# Editing an antibody Fv against a DUF4168 domain-containing protein

The starting design was an antibody Fv that sat across the helices and an adjoining loop of its target, a DUF4168 domain-containing protein from the Bacteroidota/Chlorobiota group. All structures and binding effects described here were computed, not measured.

Target sequence: MLLLVAAVSVTVASAQSNPSASLAPAPQQPVTIKPKMKLADVKAVANFIQGVELRGTEVDAYLDTRKVLMDASEAATKASKKDEDVVSVEMRLDQAQNLFTLMQRGSLKGAEAEKWREIVQSLQDAVKAEQDKKK

Starting design: VH: QVQLVQSGAEVKKPGASVKVSCKAFGYTFTSYYIHWVRQAPGQGLEWVGWIYPGSGNTNYAQKFQGRVTMTRDTSISTAYMELSRLRSDDTAVYYCARQLYGNIFLDIWGQGTMVTVSS VL: DIQMTQSPSSVSASVGDRVTIACRASESVVFFLNWYQQRPGKAPQLLIYAVELTASGVPSRFSGSGSGTDFTLTINSLQPEDFATYYCQQSLISPWTFGGGTKLEIK

Predicted starting complex, target first:
Amino acid sequence: MLLLVAAVSVTVASAQSNPSASLAPAPQQPVTIKPKMKLADVKAVANFIQGVELRGTEVDAYLDTRKVLMDASEAATKASKKDEDVVSVEMRLDQAQNLFTLMQRGSLKGAEAEKWREIVQSLQDAVKAEQDKKK
Amino acid sequence: QVQLVQSGAEVKKPGASVKVSCKAFGYTFTSYYIHWVRQAPGQGLEWVGWIYPGSGNTNYAQKFQGRVTMTRDTSISTAYMELSRLRSDDTAVYYCARQLYGNIFLDIWGQGTMVTVSS
Amino acid sequence: DIQMTQSPSSVSASVGDRVTIACRASESVVFFLNWYQQRPGKAPQLLIYAVELTASGVPSRFSGSGSGTDFTLTINSLQPEDFATYYCQQSLISPWTFGGGTKLEIK
Repeated sequence: MLLLVAAVSVTVASAQSNPSASLAPAPQQPVTIKPKMKLADVKAVANFIQGVELRGTEVDAYLDTRKVLMDASEAATKASKKDEDVVSVEMRLDQAQNLFTLMQRGSLKGAEAEKWREIVQSLQDAVKAEQDKKK
Repeated sequence: QVQLVQSGAEVKKPGASVKVSCKAFGYTFTSYYIHWVRQAPGQGLEWVGWIYPGSGNTNYAQKFQGRVTMTRDTSISTAYMELSRLRSDDTAVYYCARQLYGNIFLDIWGQGTMVTVSS
Repeated sequence: DIQMTQSPSSVSASVGDRVTIACRASESVVFFLNWYQQRPGKAPQLLIYAVELTASGVPSRFSGSGSGTDFTLTINSLQPEDFATYYCQQSLISPWTFGGGTKLEIK
């Protein structure tokens, strides 16, 4: 069984807004990637992970991952993008990890296999794009 | 400067417990996981688990479940790992290492604490 | 648990050589693969994360590649400070697991 790092990633973010006892430097920002995929595929993935069975400790990670996808979909709709349009979905590396883990737990029909592979490839391409920016 | 500073070497007998500390400097302690990773002499790296200081939540490798306890004191930016019912194959250098919330890697490591278990 | 297998376990090389180190996962880790460098008597240091993203301050002679189950660390034009042990590590699934290490020695 794939283990979601659900409680770790999401619970930590939501639980810790209070300042520590000392004034620390400005917090570092996590690494993000910006996969590009069709708006239809963003919606399809969001719907697909909705059917995945969760443990209670995984609820926050699921909701965070779903929010990333839904926010991207809503922004694209407000910009009058159509289902065939390519959109950029910004996410942290832990959100990409959670998305992939959820996608692996779901059941696929054979007809969905190429789409699934395309979405995984878009995540990998986004990692390469981040390395190219460092050059 | 960002660093993790660990407590000094320990020598213990089988059946005892050890508690190793890891003090954080130069960053927001509650925004990073602290992982513990050990290395037996001449061997590779073995993950023990993590604590998130902001919440106190923990996750332990199944091998250590029931023998390891990870805690923290956010007022002094310090994480702790306690390992009980020690045996000779627990002899190792124990490292703490941090992971920024949202990342998936260990970017800063402590200097290590040698724990020797011998009769 | 995902087993990580490194090869070779050791390699002997000269300054200026190009070295490749292989890492294989027992099941797909997609791009959740990191590399660490450990100099003798020192703690590990992050070298590469997410297969190919270099950590801050890491020289350009270090590069990573691969996907799924097969990954490679490449060091172009070895320098004296590169003689160390290198570990791959998967960060997809708990428990996080490390390869057995590859010791790079001076020839």

Binder residues carry H: (heavy chain) or L: (light chain), and target residues have no prefix. Numbering is sequential along each chain.

CDR-H3 lay between the Gln28–Val31 loop and the helical residues Leu93 and Asp94. The light chain covered the helical surface around Gln97, Phe100 and Leu123–Lys134. Each step was made from, and compared with, the best design so far, called the parent sequence.

## Step 1: H:Q99R, H:I104L, L:I93N, L:S94A

These four edits were computed to tighten binding. H:Leu104 kept the isoleucine's contacts with Leu93 and Asp94 and also reached Gln97, so its shape may have suited the helix better. L:I93N gave up a contact with Leu2, and the other two positions had no stable contact before or after. No edit could be credited alone, and all were carried forward.

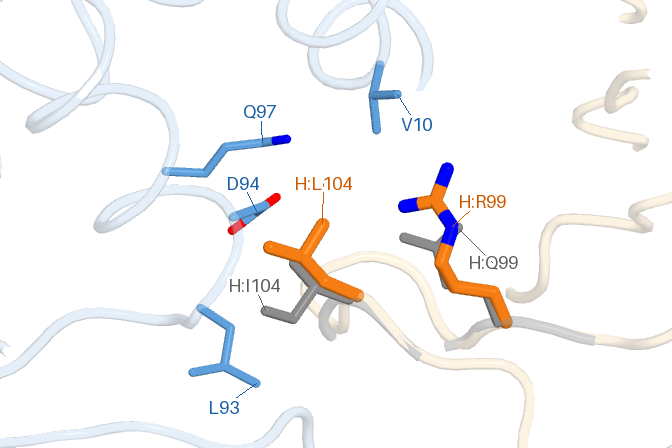
H:I104L and H:Q99R with Leu93, Asp94 and Gln97, showing old side chains in gray, new ones in orange and target residues in blue. The close-ups each come from a single predicted structure, whose polar contacts are dashed; the text counts only contacts that most of the models share.

## Step 2: H:T28I, H:Y101F, H:F105W, L:S91T

For this variant, binding probably stayed about the same. In a shifted pose, H:Ile28 reached Pro27, the ring at H:101 moved from Val10 to Arg92, and H:Trp105 still covered Val31 and Leu93. L:Thr91 kept its backbone hydrogen bond to Gln97, whereas L:Leu92 lost its own. Gains and losses may have cancelled, and the edits were not kept.

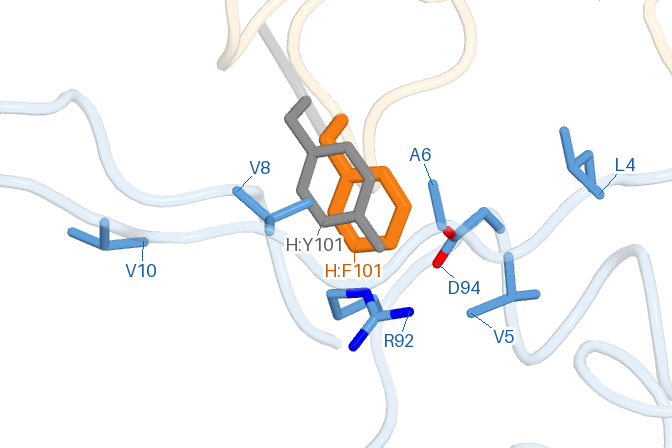
H:Y101F with Val10, Arg92 and Asp94.

## Step 3: H:Y33L, H:N59V, H:G102L, L:T54D

These edits were predicted to render the binder far less potent at binding, and were dropped. No reliable complex emerged. In the parent sequence, the backbone of H:Gly102 had bonded to that of Asp94, an approach that may leave no room for leucine. The L:Thr54 backbone had bonded to Gln131 and Lys134, while the other two positions had no lasting contact.

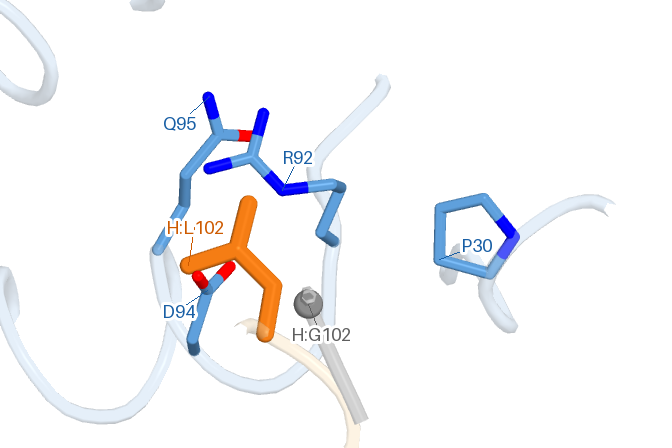
H:G102L laid onto the parent pose, with Pro30, Arg92 and Asp94.

## Step 4: H:L100Q, H:F105V, L:F31L, L:N93S

Much weaker binding was computed for this set, which was discarded. H:Gln100 lost the leucine's hold on Gln28–Pro30, H:Val105 no longer reached Val31 or Leu93, and L:Leu31 lost Leu123. L:Ser93 only grazed Gln97. The pose moved and hydrogen bonds to Gln28 and Val31 disappeared, suggesting that the larger nonpolar side chains had helped seat the target loop.

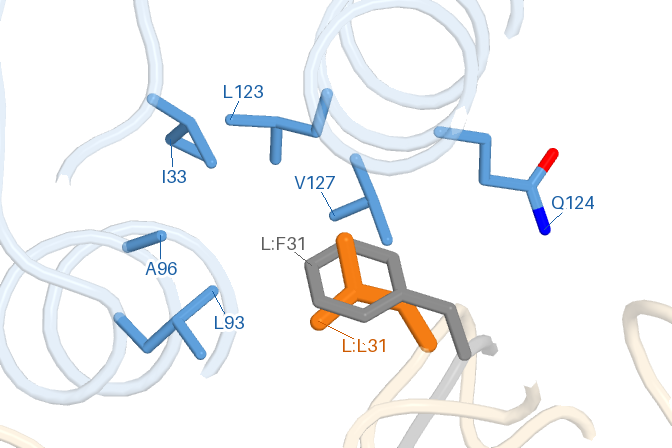
L:F31L with Leu123, Gln124 and Val127.

## Step 5: H:N103I, L:S91Q

For this variant, predicted binding deteriorated sharply, and neither edit was kept. H:Asn103 had rested against Pro30 and hydrogen-bonded to the Val31 backbone. Isoleucine, whose side chain cannot form that bond, met Gln28 in an altered pose. L:Gln91 retained the backbone bond to Gln97, making H:N103I the likelier, though unproven, cause.

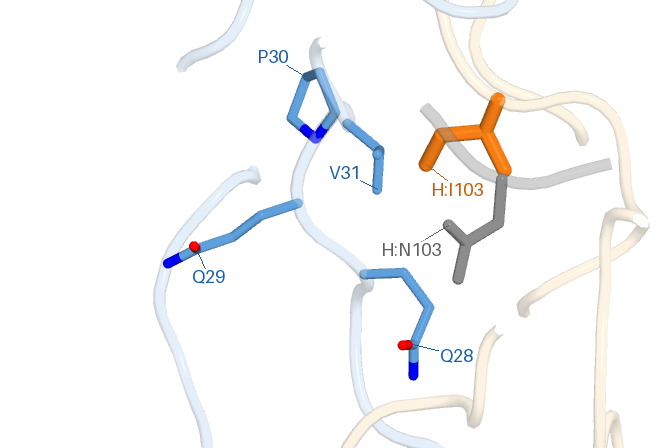
H:N103I with Gln28, Pro30 and Val31.

## Step 6: H:Y33F, H:R98L

This pair was expected to make the binder much less potent at binding than the parent sequence, and was set aside. Neither ring at H:33 held the target steadily, and H:R98L removed only a faint contact with Gln28. The pose shifted, but the contacts did not explain so large a loss.

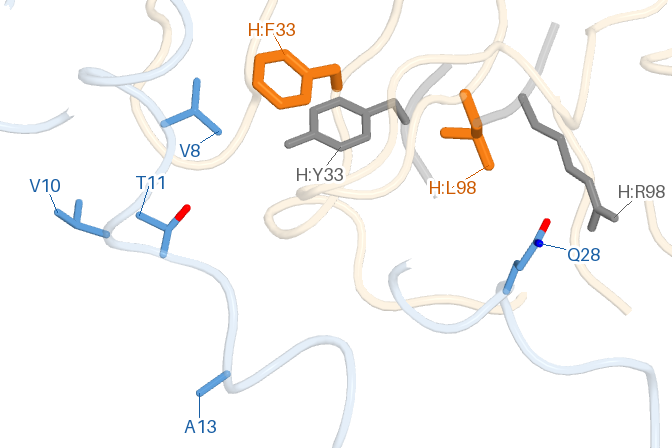
H:Y33F and H:R98L with Val8, Val10 and Gln28.

## Step 7: H:N57G

Essentially unaltered binding was computed for H:N57G. Neither asparagine nor glycine at this CDR-H2 position engaged the target consistently, so the side chain appeared dispensable. The parent sequence was retained.

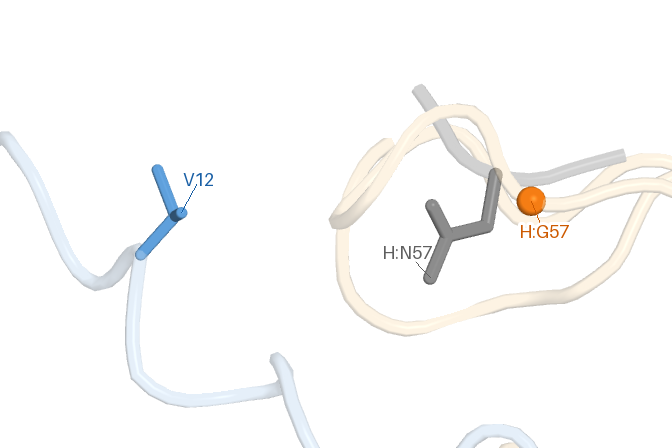
H:N57G with Val12.

## Step 8: H:L104Y, L:F32I, L:Y49I, L:L53E

For this variant, modelled binding deteriorated greatly, and it was discarded. No dependable pose was found. H:Leu104 and L:Phe32 had flanked Gln97, the framework residue L:Tyr49 had touched Val31 and Leu93 and bonded to Lys134, and L:Leu53 had lain against Val127, Glu130 and Gln131. Removing the light-chain rings, enlarging H:104 or placing a negative charge beside Glu130 could each have contributed.

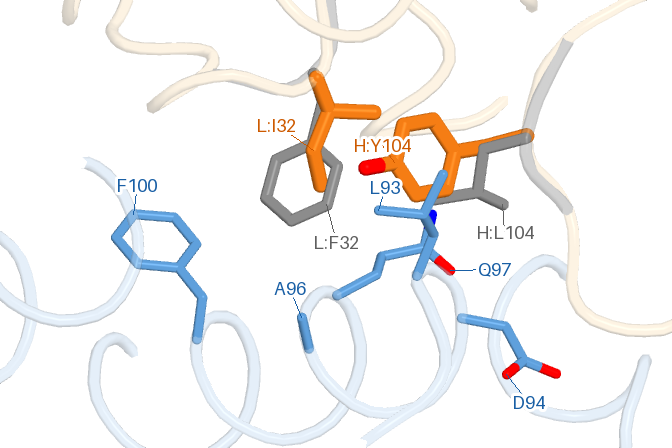
H:L104Y and L:F32I laid onto the parent pose, with Leu93, Ala96 and Gln97.

## Step 9: L:E52S

L:E52S was predicted to render the binder more potent at binding, and was carried forward. The CDR-L2 glutamate had leaned on Val127 and Lys128, whereas serine met Gln131. A small neutral residue may have been easier to accommodate against this helix than a carboxylate, despite the nearby lysine.

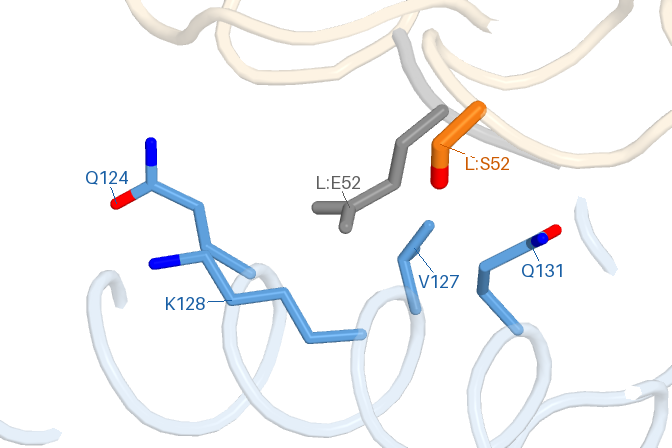
L:E52S with Val127, Lys128 and Gln131.

## Step 10: H:G26M, H:N103I, H:L104S, H:D107T

Far weaker binding was computed for these edits, and none was kept. The variant could not be placed reliably. It lacked both the H:Asn103 amide beside the Val31 backbone and the H:Leu104 bulk against Leu93, Asp94 and Gln97. These losses plausibly mattered most, since H:Asp107 had only brushed Gln28 and H:Gly26 had no stable contact.

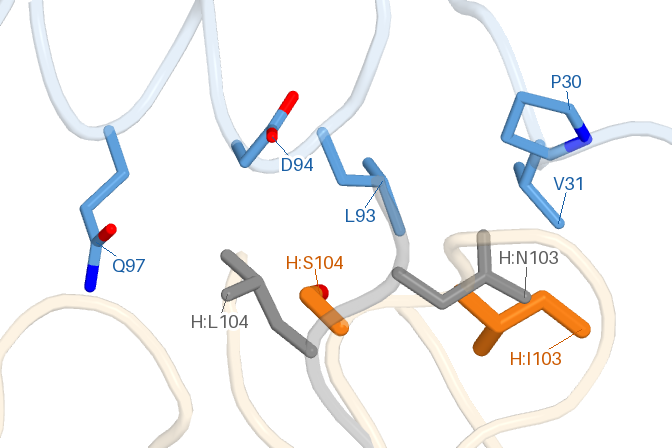
H:L104S and H:N103I laid onto the parent pose, with Val31, Leu93 and Gln97.

## Step 11: H:Y32F, H:R98G, H:Y101R, H:G102T

For this variant, predicted binding fell steeply, and the parent sequence stood. No trustworthy pose was obtained. H:Y32F removed the hydroxyl from a residue that had hydrogen-bonded to Gln28, and a branched threonine at H:102 may have obstructed the backbone pairing with Asp94. H:Arg98 and H:Tyr101 had made only marginal contacts.

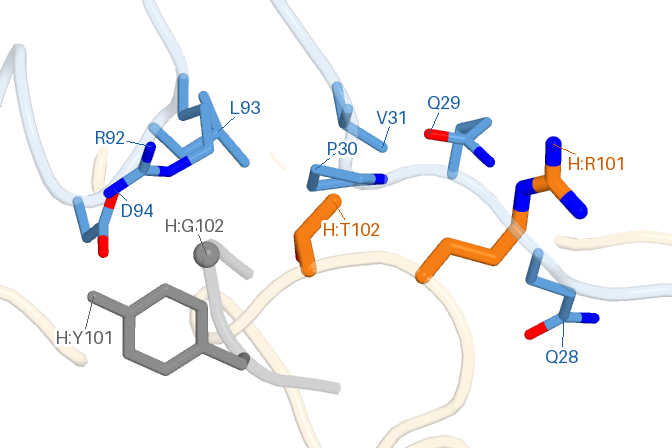
H:Y101R and H:G102T laid onto the parent pose, with Pro30, Arg92 and Asp94.

## Step 12: L:V29I, L:V51A

This pair was expected to make the binder more potent at binding, and both edits were carried forward. Neither position held the target directly before or after, but the pose adjusted and L:Tyr49 regained contact with Leu93. Any benefit was presumably indirect, perhaps through the internal packing of CDR-L1 and CDR-L2.

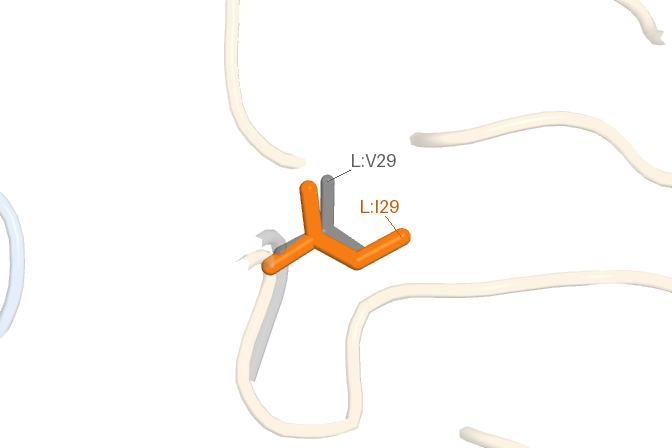
L:V29I with the old binder laid onto the new pose and no target residue near enough to draw.

## Step 13: H:L100V, H:Y101Q, H:L104G, L:F31M

Much weaker binding was computed for this set, which gave no reliable complex and was dropped. It shortened H:Leu100 beside Gln28–Pro30, removed the H:Leu104 side chain, and replaced the L:Phe31 ring that had nestled among Ile33, Leu123, Gln124 and Val127. Lost nonpolar packing was a likely cause, as H:Tyr101 had only skimmed the target.

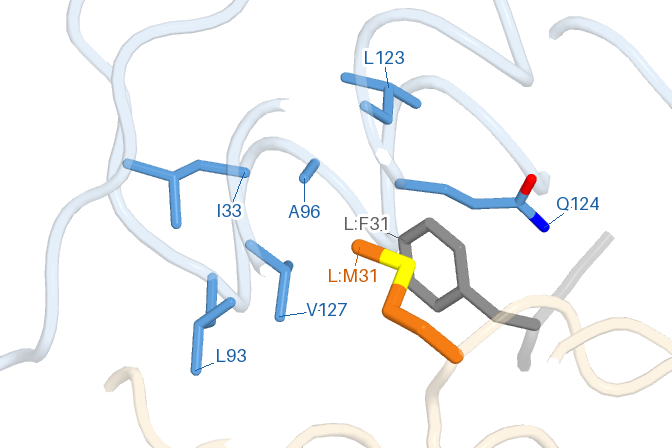
L:F31M with Ile33, Leu123, Gln124 and Val127.

## Step 14: H:G102F, H:N103M, L:F31A, L:L92I

For this variant, modelled binding worsened severely, and the edits were rejected. Its pose was uncertain. The heavy-chain edits probably disrupted the hydrogen bonds to the Asp94 and Val31 backbones, and alanine was too small to fill the space of L:Phe31. L:L92I also reshaped a residue that had contacted Gln97 and Phe100.

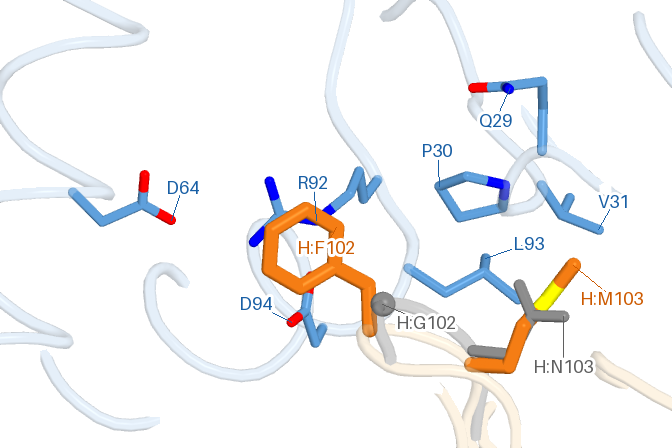
H:G102F and H:N103M laid onto the parent pose, with Pro30, Val31 and Asp94.

## Step 15: H:Y101F

H:Y101F was predicted to leave the binder about equally potent at binding, and was not adopted. Tyrosine had lightly touched Pro30, Arg92 and Asp94, while phenylalanine met Val12 in a shifted pose. The hydroxyl therefore seemed to contribute little.

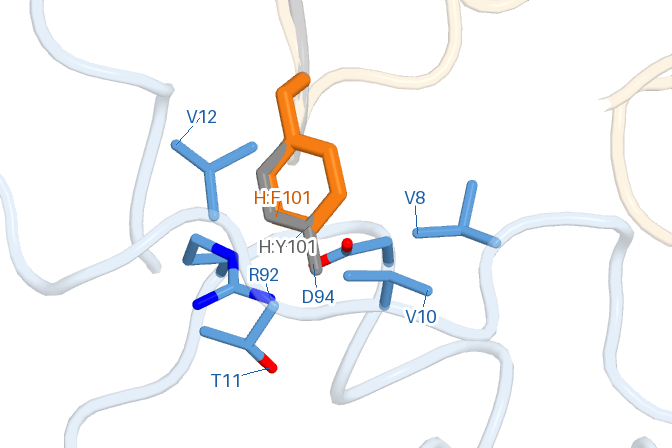
H:Y101F with Val12, Arg92 and Asp94, the old binder laid onto the new pose.

## Step 16: H:L100F, L:S52R

Roughly unaltered binding was computed for this pair, which was not kept. H:Phe100 preserved the contacts with Gln28–Pro30. L:Arg52 lay along Val127, Lys128 and Gln131 and hydrogen-bonded to Gln131, which serine by then only grazed. However, the pose moved, separating H:Asn103 from Pro30, L:Phe31 from Gln124 and L:Thr54 from Lys134, which may have offset those gains.

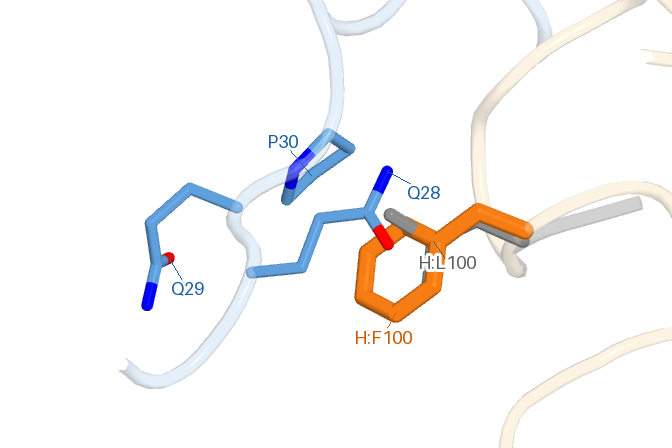
H:L100F with Gln28, Gln29 and Pro30.

## The final design and the target's preferences

The best design came from step 12 and carried H:Q99R, H:I104L, L:V29I, L:V51A, L:E52S, L:I93N and L:S94A. It was predicted to bind far better than the starting design, with a confidently modelled interface.

Final design: VH: QVQLVQSGAEVKKPGASVKVSCKAFGYTFTSYYIHWVRQAPGQGLEWVGWIYPGSGNTNYAQKFQGRVTMTRDTSISTAYMELSRLRSDDTAVYYCARRLYGNLFLDIWGQGTMVTVSS VL: DIQMTQSPSSVSASVGDRVTIACRASESIVFFLNWYQQRPGKAPQLLIYAASLTASGVPSRFSGSGSGTDFTLTINSLQPEDFATYYCQQSLNAPWTFGGGTKLEIK

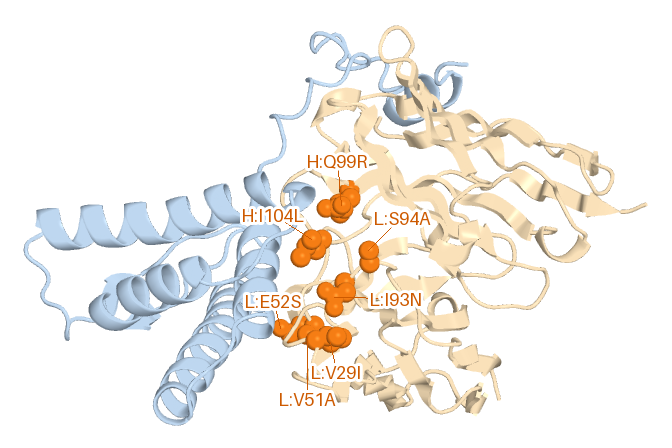
The final complex, with the target in pale blue, the binder in pale orange and side chains that differ from the start as orange spheres.

The predictions favored a CDR-H3 that bridged the target's loop and helix: a large nonpolar residue at H:100 against Gln28–Pro30, glycine at H:102 beside Asp94, asparagine at H:103 for the Val31 backbone, leucine at H:104, and an aromatic ring at H:105 over Val31 and Leu93. H:Tyr32 added a hydrogen bond to Gln28.

On the light chain, they favored nonpolar or aromatic cover of the helices by L:Val30, L:Phe31, L:Phe32, L:Tyr49 and L:Leu53, with backbone bonds from L:Ser91 and L:Leu92 to Gln97 and from L:Thr54 to Lys134. Serine was preferred to glutamate at L:52, the only gain traced to a single edit, and L:Ile29 with L:Ala51 helped as a pair.

The predictions argued against adding a side chain at H:102, making H:103 nonpolar, or shrinking the central hydrophobic residues, although these changes were tested only alongside others. Extra contacts at the edge brought no predicted advantage when established ones were lost.